Side-chain swaps in a nanobody designed against bacterial acylphosphatase

Target, a bacterial acylphosphatase: MQIKDNEGGQGGLLKALHIKVAGRVQGVWFRAGTQKAAQDLDLAGWVRNMPDGAVEIHIQGEKTSVDRLLSWCYHGSCGARVDKVDFNETEVDPLLKGFSIRY

Starting binder, a 122-residue nanobody: QVQLVETGGGLVQAGGSLRLSCAASGNTSLIYSRGWYRQAPGKQRELVAAIVGKTMILYADSVQGRFTISRDNAKNAVYLQMNSLTPEDTAVYFCNAVLLLRGGISTLEFYWGQGTQVTVSS

Predicted starting complex, target first:
């Protein structure tokens, strides 16, 4: 599967998702894995651990790439056990550059 | 709610083949993704293959080119064809379903079968 977007930024189709991932997901590798996946897809945003044990993600960029990151959250993480993923569309934050881990 | 039942596990010699089946019952119209995971002794459960939505198929690197996931929507079943098996493929294989609950906040909920043992002898 090609992860680079060949002219896929058609019509300025930018999308942002707020995602909450519940399960056995807090650990060094889930957030780092999310960051790598987002970077490979040229997405901006951030990921952080939540006090309730979940992981919170803001992801934004080209629509197809955003949807692929969401798929990664429930299938792609080695070592995690994902039980539930909540998500909704949200506003693109024009000040975000790159994808970071927040604490 | 869905219930998942795996069949087709067993003992096979290295180089051999097996086909796993997973039947789903319950609220199957809500299923967004079907997949197979495995867990070897002393290791964490890992993704093997998944069908996501209508057209996306994912494979773990370790099984790419050897395993094929497919589905039969009329039977609410998914299959895992496993070829060129090696002892490293020995594990309990779990069927998975992910249900999509659409709303103001959408939710993906995970359901698991009880697992079927695959043992590959040298």
């Amino acid at each position: 599967m090609q992860i680079k977007d060949n002219e896929g930024g058609q019509g300025g189709l930018l999308k942002a998702l707020h995602i909450k991932v519940a399960g056995r997901v807090q650990g060094v590798w889930f957030r780092a894995g999310t960051q790598k996946a987002a970077q490979d897809l040229d997405l901006a945003g951030w990921v952080r651990n939540m006090p309730d044990g979940a992981v919170e993600i803001h992801i934004q960029g080209e629509k197809t790439s955003v949807d692929r990151l969401l798929s990664w959250c429930y299938h792609g993480s080695c070592g995690a056990r994902v039980d539930k993923v909540d998500f909704n569309e949200t506003e693109v934050d024009p000040l975000l550059k790159g994808f970071s881990i927040r604490y | 709610q869905v219930q998942l039942v795996e069949t087709g596990g067993g003992l096979v010699q290295a180089g051999g083949s097996l086909r796993l089946s997973c039947a789903a019952s319950g609220n199957t119209s809500l299923i967004y993704s079907r997949g197979w995971y495995r867990q070897a002794p002393g290791k964490q459960r890992e993704l093997v293959a998944a069908i996501v939505g209508k057209t996306m198929i994912l494979y773990a690197d370790s099984v790419q080119g050897r395993f094929t996931i497919s589905r039969d929507n009329a039977k609410n079943a998914v299959y895992l064809q496993m070829n060129s098996l090696t002892p490293e493929d020995t594990a309990v294989y779990f069927c998975n379903a992910v249900l999509l609950l659409r709303g103001g906040i959408s939710t993906l909920e995970f359901y698991w079968g009880q697992g079927t043992q695959v043992t590959v002898s040298s």

The site on the target combines helical residues (Asp67, Arg68, Leu70, Ser71, Tyr74 and His75), strand residues (Arg24 and the stretch from Asp83 to Asn88) and the loop residue Gly79. Numbering runs sequentially along each chain and follows no antibody scheme. All structures and binding outcomes here are computed predictions, not measurements.

The first candidate is I105S, in the binder's CDR3 loop. The starting design cannot be placed reliably on the target, so Ile105 has no known partners. Predicted binding is reduced. The placement stays uncertain with the small, polar serine, and no contact explains the loss.

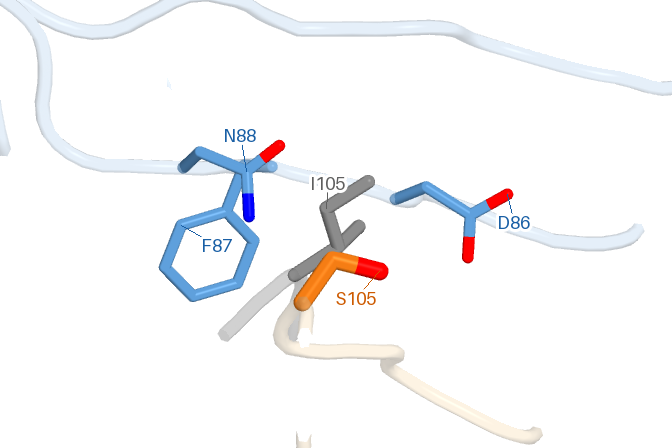
The I105S swap near target Asp86, Phe87 and Asn88, with the old side chain in gray, the new one in orange and target residues in blue. Throughout, dashed lines are the polar contacts of just the one model drawn; only those that persist from model to model count as bonds in the text.

Y32H+S106R+T107V changes one CDR1 residue and two in CDR3, none with dependable contacts. Together the swaps reduce predicted binding. The candidate also lacks a settled position, so the smaller ring, the added charge and the lost hydroxyls cannot be judged separately.

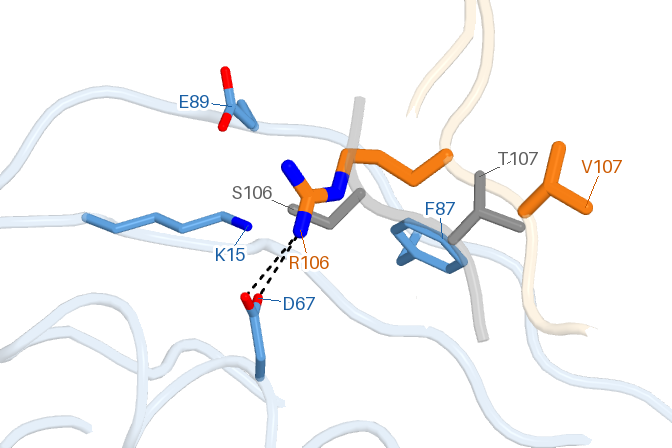
S106R and T107V with target Lys15, Asp67, Phe87 and Glu89, the old binder laid onto the new pose.

I105L moves the branch point of binder Ile105, whose partners are undefined, while keeping its size and hydrophobicity. Predicted binding is reduced relative to the start. No trustworthy complex emerges to show why isoleucine does better than either leucine or serine.

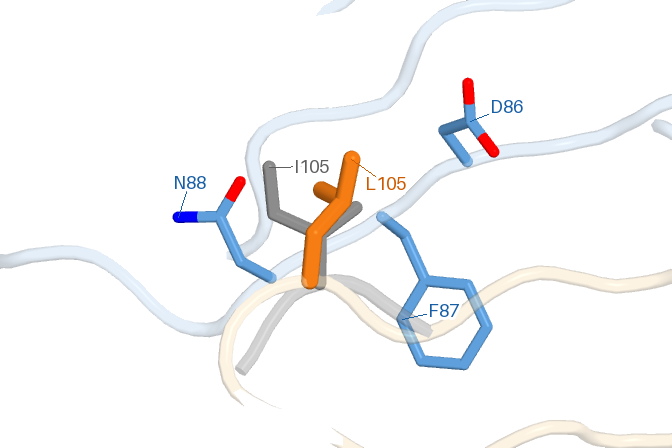
I105L beside target Asp86, Phe87 and Asn88.

L108I makes the opposite exchange at CDR3 Leu108, which has no assignable contacts in the starting design. The result is reduced predicted binding. Isoleucine branches closer to the backbone and may restrict the loop, but the placement is too uncertain to check this.

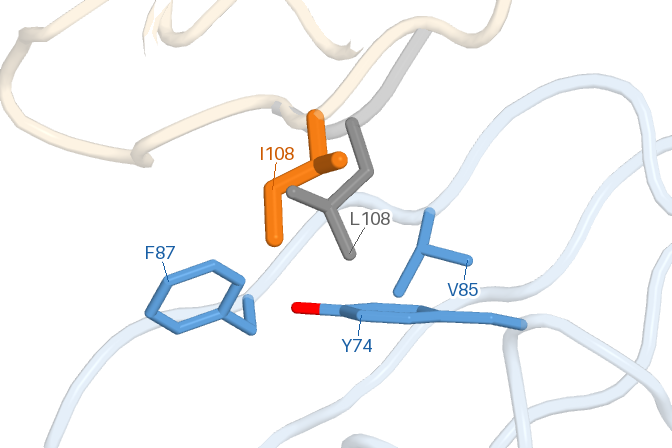
L108I with target Tyr74, Val85 and Phe87.

S106A+T107G removes the hydroxyls from two neighboring CDR3 residues whose partners are unknown. This pair reduces predicted binding. The binder still has no clear position, so any cost from glycine's flexibility or from lost hydrogen bonds is conjecture.

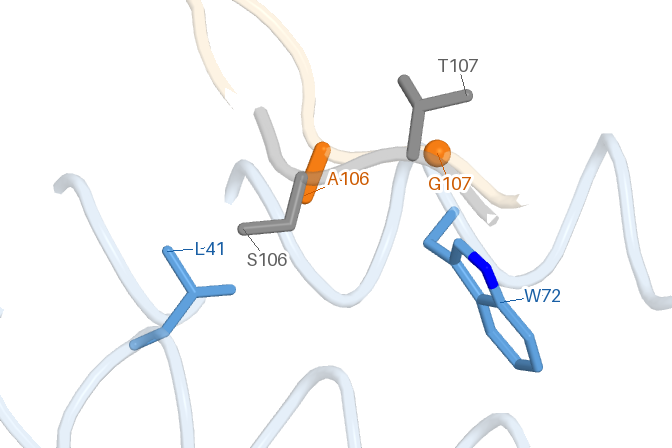
S106A and T107G with target Leu41 and Trp72, the old binder superimposed on the new pose.

Y32N+V52I+I105G alters all three CDRs, at residues with no established contacts. Predicted binding comes out reduced. Two large side chains shrink and one grows a little, but without a dependable complex the loss cannot be traced to any of them.

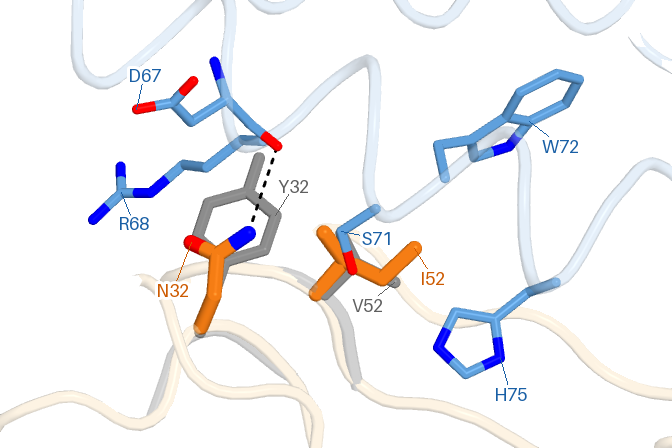
V52I and Y32N with target Asp67, Arg68, Ser71, Trp72 and His75, the old binder laid onto the new pose.

S106R, now on its own, puts a long, positive side chain in place of binder Ser106, whose contacts are unresolved. It reduces predicted binding. Arg106 has no reliable partners either, leaving the cause open.

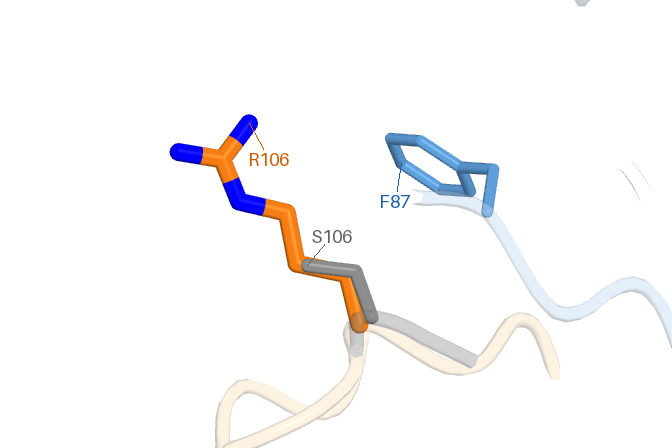
S106R next to target Phe87.

S106T keeps the hydroxyl of the same unplaced serine and adds a methyl group. Predicted binding is reduced, and the complex is again too uncertain to give a reason. The starting sequence remains the best design so far.

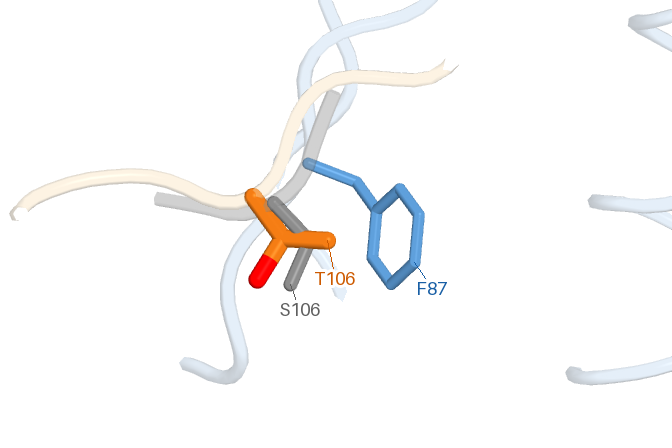
S106T next to target Phe87.

F110I exchanges the aromatic ring of CDR3 Phe110, which has no defined partners, for a smaller aliphatic side chain. Predicted binding is greatly improved, and the swap is carried forward. The binder now has a clear position, with Ile110 resting against target Val82 and Asp83 and forming a backbone hydrogen bond with Asp83. Binder Ser106 bonds similarly to target Phe87, which suggests that CDR3 runs alongside the target strand. The phenyl ring may have been too bulky for the loop to sit comfortably there.

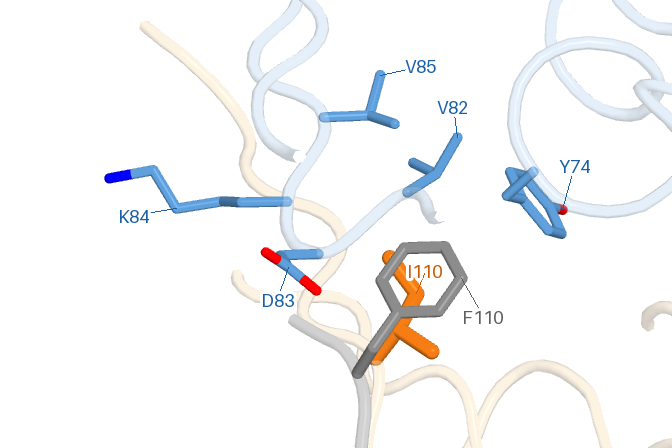
F110I among target Tyr74, Val82, Asp83, Lys84 and Val85.

S106N+E109L edits the same stretch of CDR3. Ser106 lies against target Phe87 and shares a backbone hydrogen bond with it, while Glu109 only grazes target Asp83. The pair improves predicted binding, giving a new best design so far. Asn106 keeps both interactions with Phe87, and Leu109 leans on target Lys84. Leucine plausibly helps by covering the hydrocarbon part of that lysine and removing a negative charge near Asp83, although neither swap is tested alone.

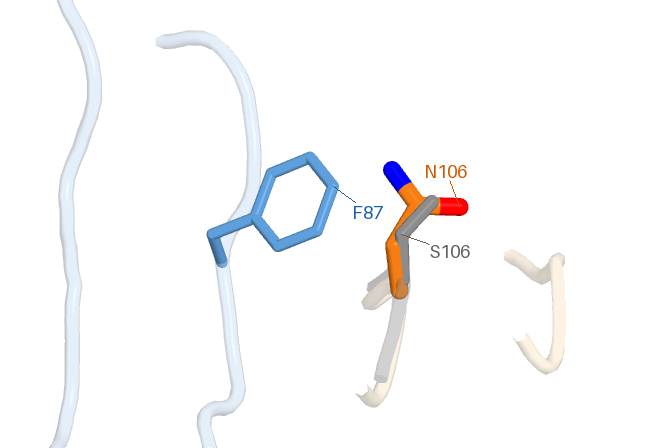
S106N alongside target Phe87.

G104A+L109E+I110F adds a methyl at binder position 104 and restores two starting residues. Beforehand, Gly104 brushes target Asn88 and Leu109 contacts target Lys84. Ile110 sits among target Tyr74, Val82, Asp83 and Lys84, with its backbone bonded to Asp83. Predicted binding is sharply reduced, and the candidate is dropped. Ala104 still hardly reaches Asn88, and Glu109 trades the Lys84 contact for a faint one with Asp83. Phe110 touches the same residues as isoleucine plus target Val85 but lacks the backbone bond, and binder Tyr32 gains contact with target Tyr74. The extra contacts do not mean a better fit. Ring bulk and repulsion between acids are plausible causes, though the swaps cannot be separated.

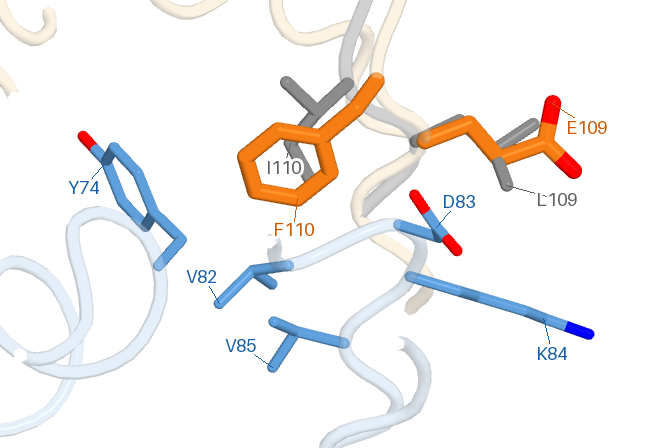
I110F and L109E with target Tyr74, Val82, Asp83, Lys84 and Val85.

N106W+L109R replaces binder Asn106, which touches target Phe87 and pairs with its backbone, and Leu109, which lies on target Lys84. A large reduction in predicted binding follows, and the binder can no longer be placed reliably. Tryptophan may crowd the strand pairing, or arginine may be repelled by Lys84, but there are no contacts to confirm either idea.

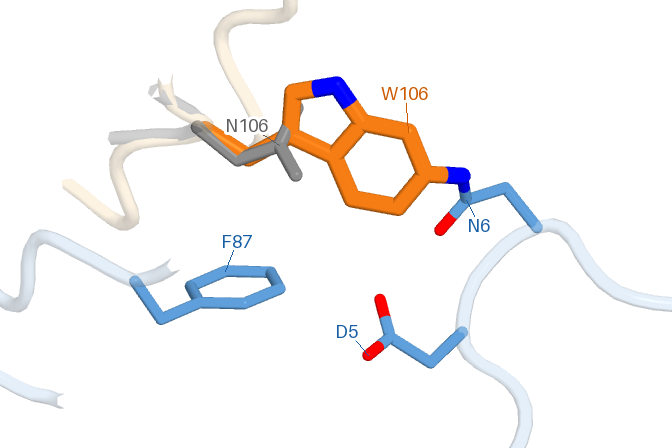
N106W with target Asp5, Asn6 and Phe87.

S33T adds a methyl group to CDR1 Ser33, which hydrogen-bonds to target His75. Predicted binding is greatly reduced, so serine stays. With Thr33 the complex loses its defined arrangement. Since threonine still offers a hydroxyl, the likely problem is too little room for the methyl, or a hydroxyl turned away from His75.

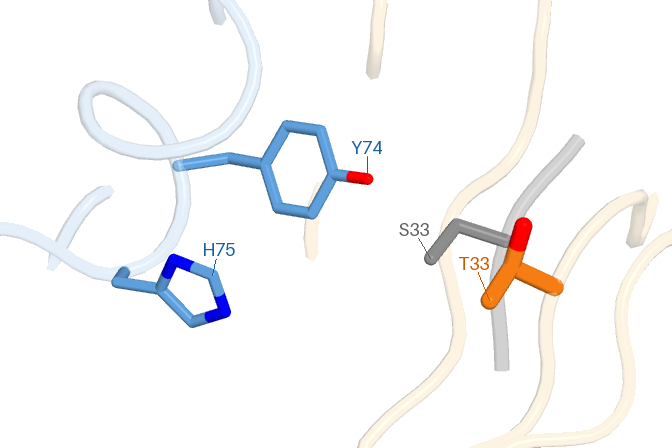
S33T beside target Tyr74 and His75.

I110P puts proline into CDR3 where Ile110 touches target Tyr74, Val82, Asp83 and Lys84 and bonds to the Asp83 backbone. Predicted binding is improved, and Pro110 joins the best design so far. It keeps only the contact with Tyr74, and the backbone bond is gone, so that bond is evidently dispensable. The contacts do not explain the gain. Proline's compact, rigid ring may hold the loop in a shape that suits the target.

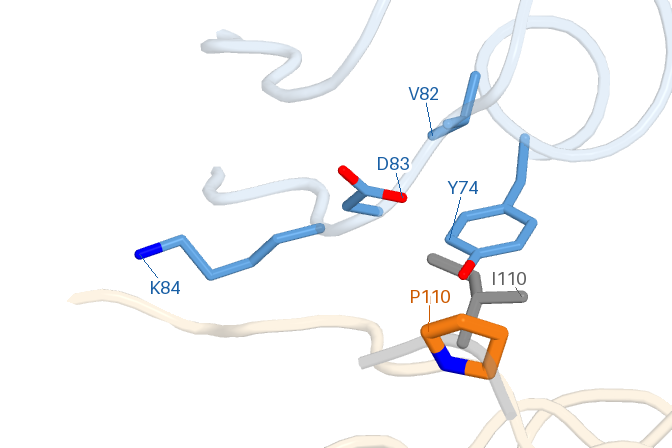
I110P with target Tyr74, Val82, Asp83 and Lys84.

Y32W+T55S+G104R changes a residue in each CDR. Tyr32 skims target Asp67, Leu70 and Ser71, Thr55 has no lasting target contact, and Gly104 just reaches target Asn88. The combination improves predicted binding, and all three swaps are kept. Trp32 settles against Leu70, Ser71 and Tyr74 on the target helix, while Ser55 has no steady partner and Arg104 only brushes Asn88. The broader ring may cover the helix better, though no candidate isolates its contribution.

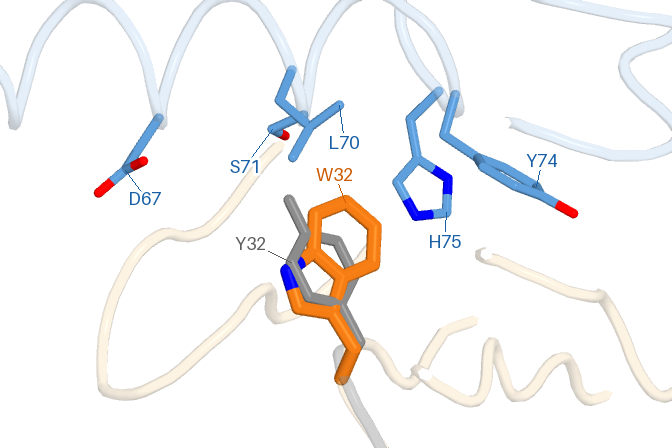
Y32W with target Asp67, Leu70, Ser71, Tyr74 and His75.

L108I is tried in this new background, where binder Leu108 contacts target Leu70, Tyr74, Val85 and Phe87 and pairs with the Val85 backbone. Predicted binding is strongly reduced, and leucine is retained. Ile108 keeps the backbone bond and the other contacts but no longer reaches Tyr74. Binder Trp32 also loses Tyr74, and binder Pro110 loses target Asp83. Moving the branch toward the backbone seems to disturb a shared hydrophobic cluster, which would also fit the earlier loss from this swap.

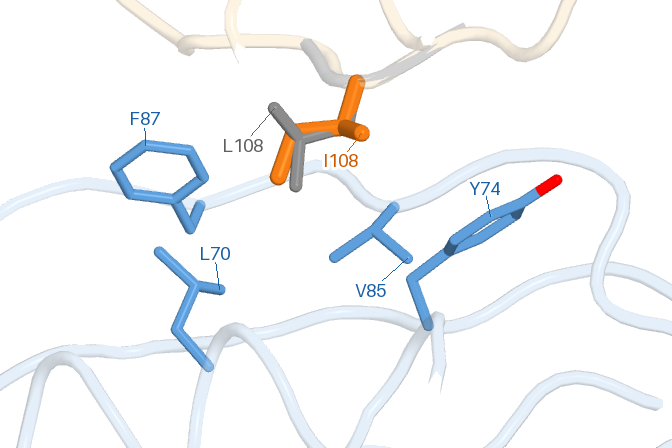
L108I among target Leu70, Tyr74, Val85 and Phe87.

The best design overall carries Y32W+T55S+G104R+S106N+E109L+F110P. Its predicted binding is greatly improved over the start, and its interface is modelled with confidence.

Final sequence: QVQLVETGGGLVQAGGSLRLSCAASGNTSLIWSRGWYRQAPGKQRELVAAIVGKSMILYADSVQGRFTISRDNAKNAVYLQMNSLTPEDTAVYFCNAVLLLRGRINTLLPYWGQGTQVTVSS

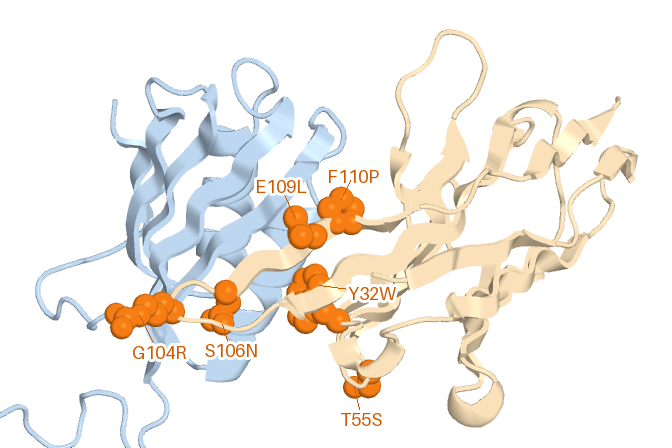
The whole final complex, with the target in pale blue, the binder in pale orange and side chains that differ from the start as orange spheres.

The predictions favor a binder that lays CDR3 along the target strand while covering the hydrophobic surface between strand and helix. Binder Asn106 and Leu108 form backbone bonds to target Phe87 and Val85, respectively. Leucine at 108 reaches both helix and strand, and joins binder Trp32, Val98 and Pro110 around target Tyr74. Position 110 does best with a compact, nonaromatic residue, proline ahead of isoleucine. A broad aromatic at 32 and an uncharged, hydrophobic residue at 109 also appear favorable, although both arrive in combined swaps.

Unchanged binder residues supply much of the remaining modelled interface. Ser33 and framework Tyr37 hydrogen-bond to target His75, which is also flanked by binder Leu47, Ala50 and Leu58. Thr107 bonds to target Asp86, Gln44 bonds to target Arg24, and Ile105 lies against target Asp86 and Asn88.

The clearest things to avoid in the predictions are threonine at binder position 33, isoleucine at 108 and phenylalanine at 110. Charged residues at 109 and very large ones at 106 are also suspect, on less direct evidence. Near target Tyr74 and His75, shape appears to matter so much that adding or moving a single methyl group can greatly reduce predicted binding.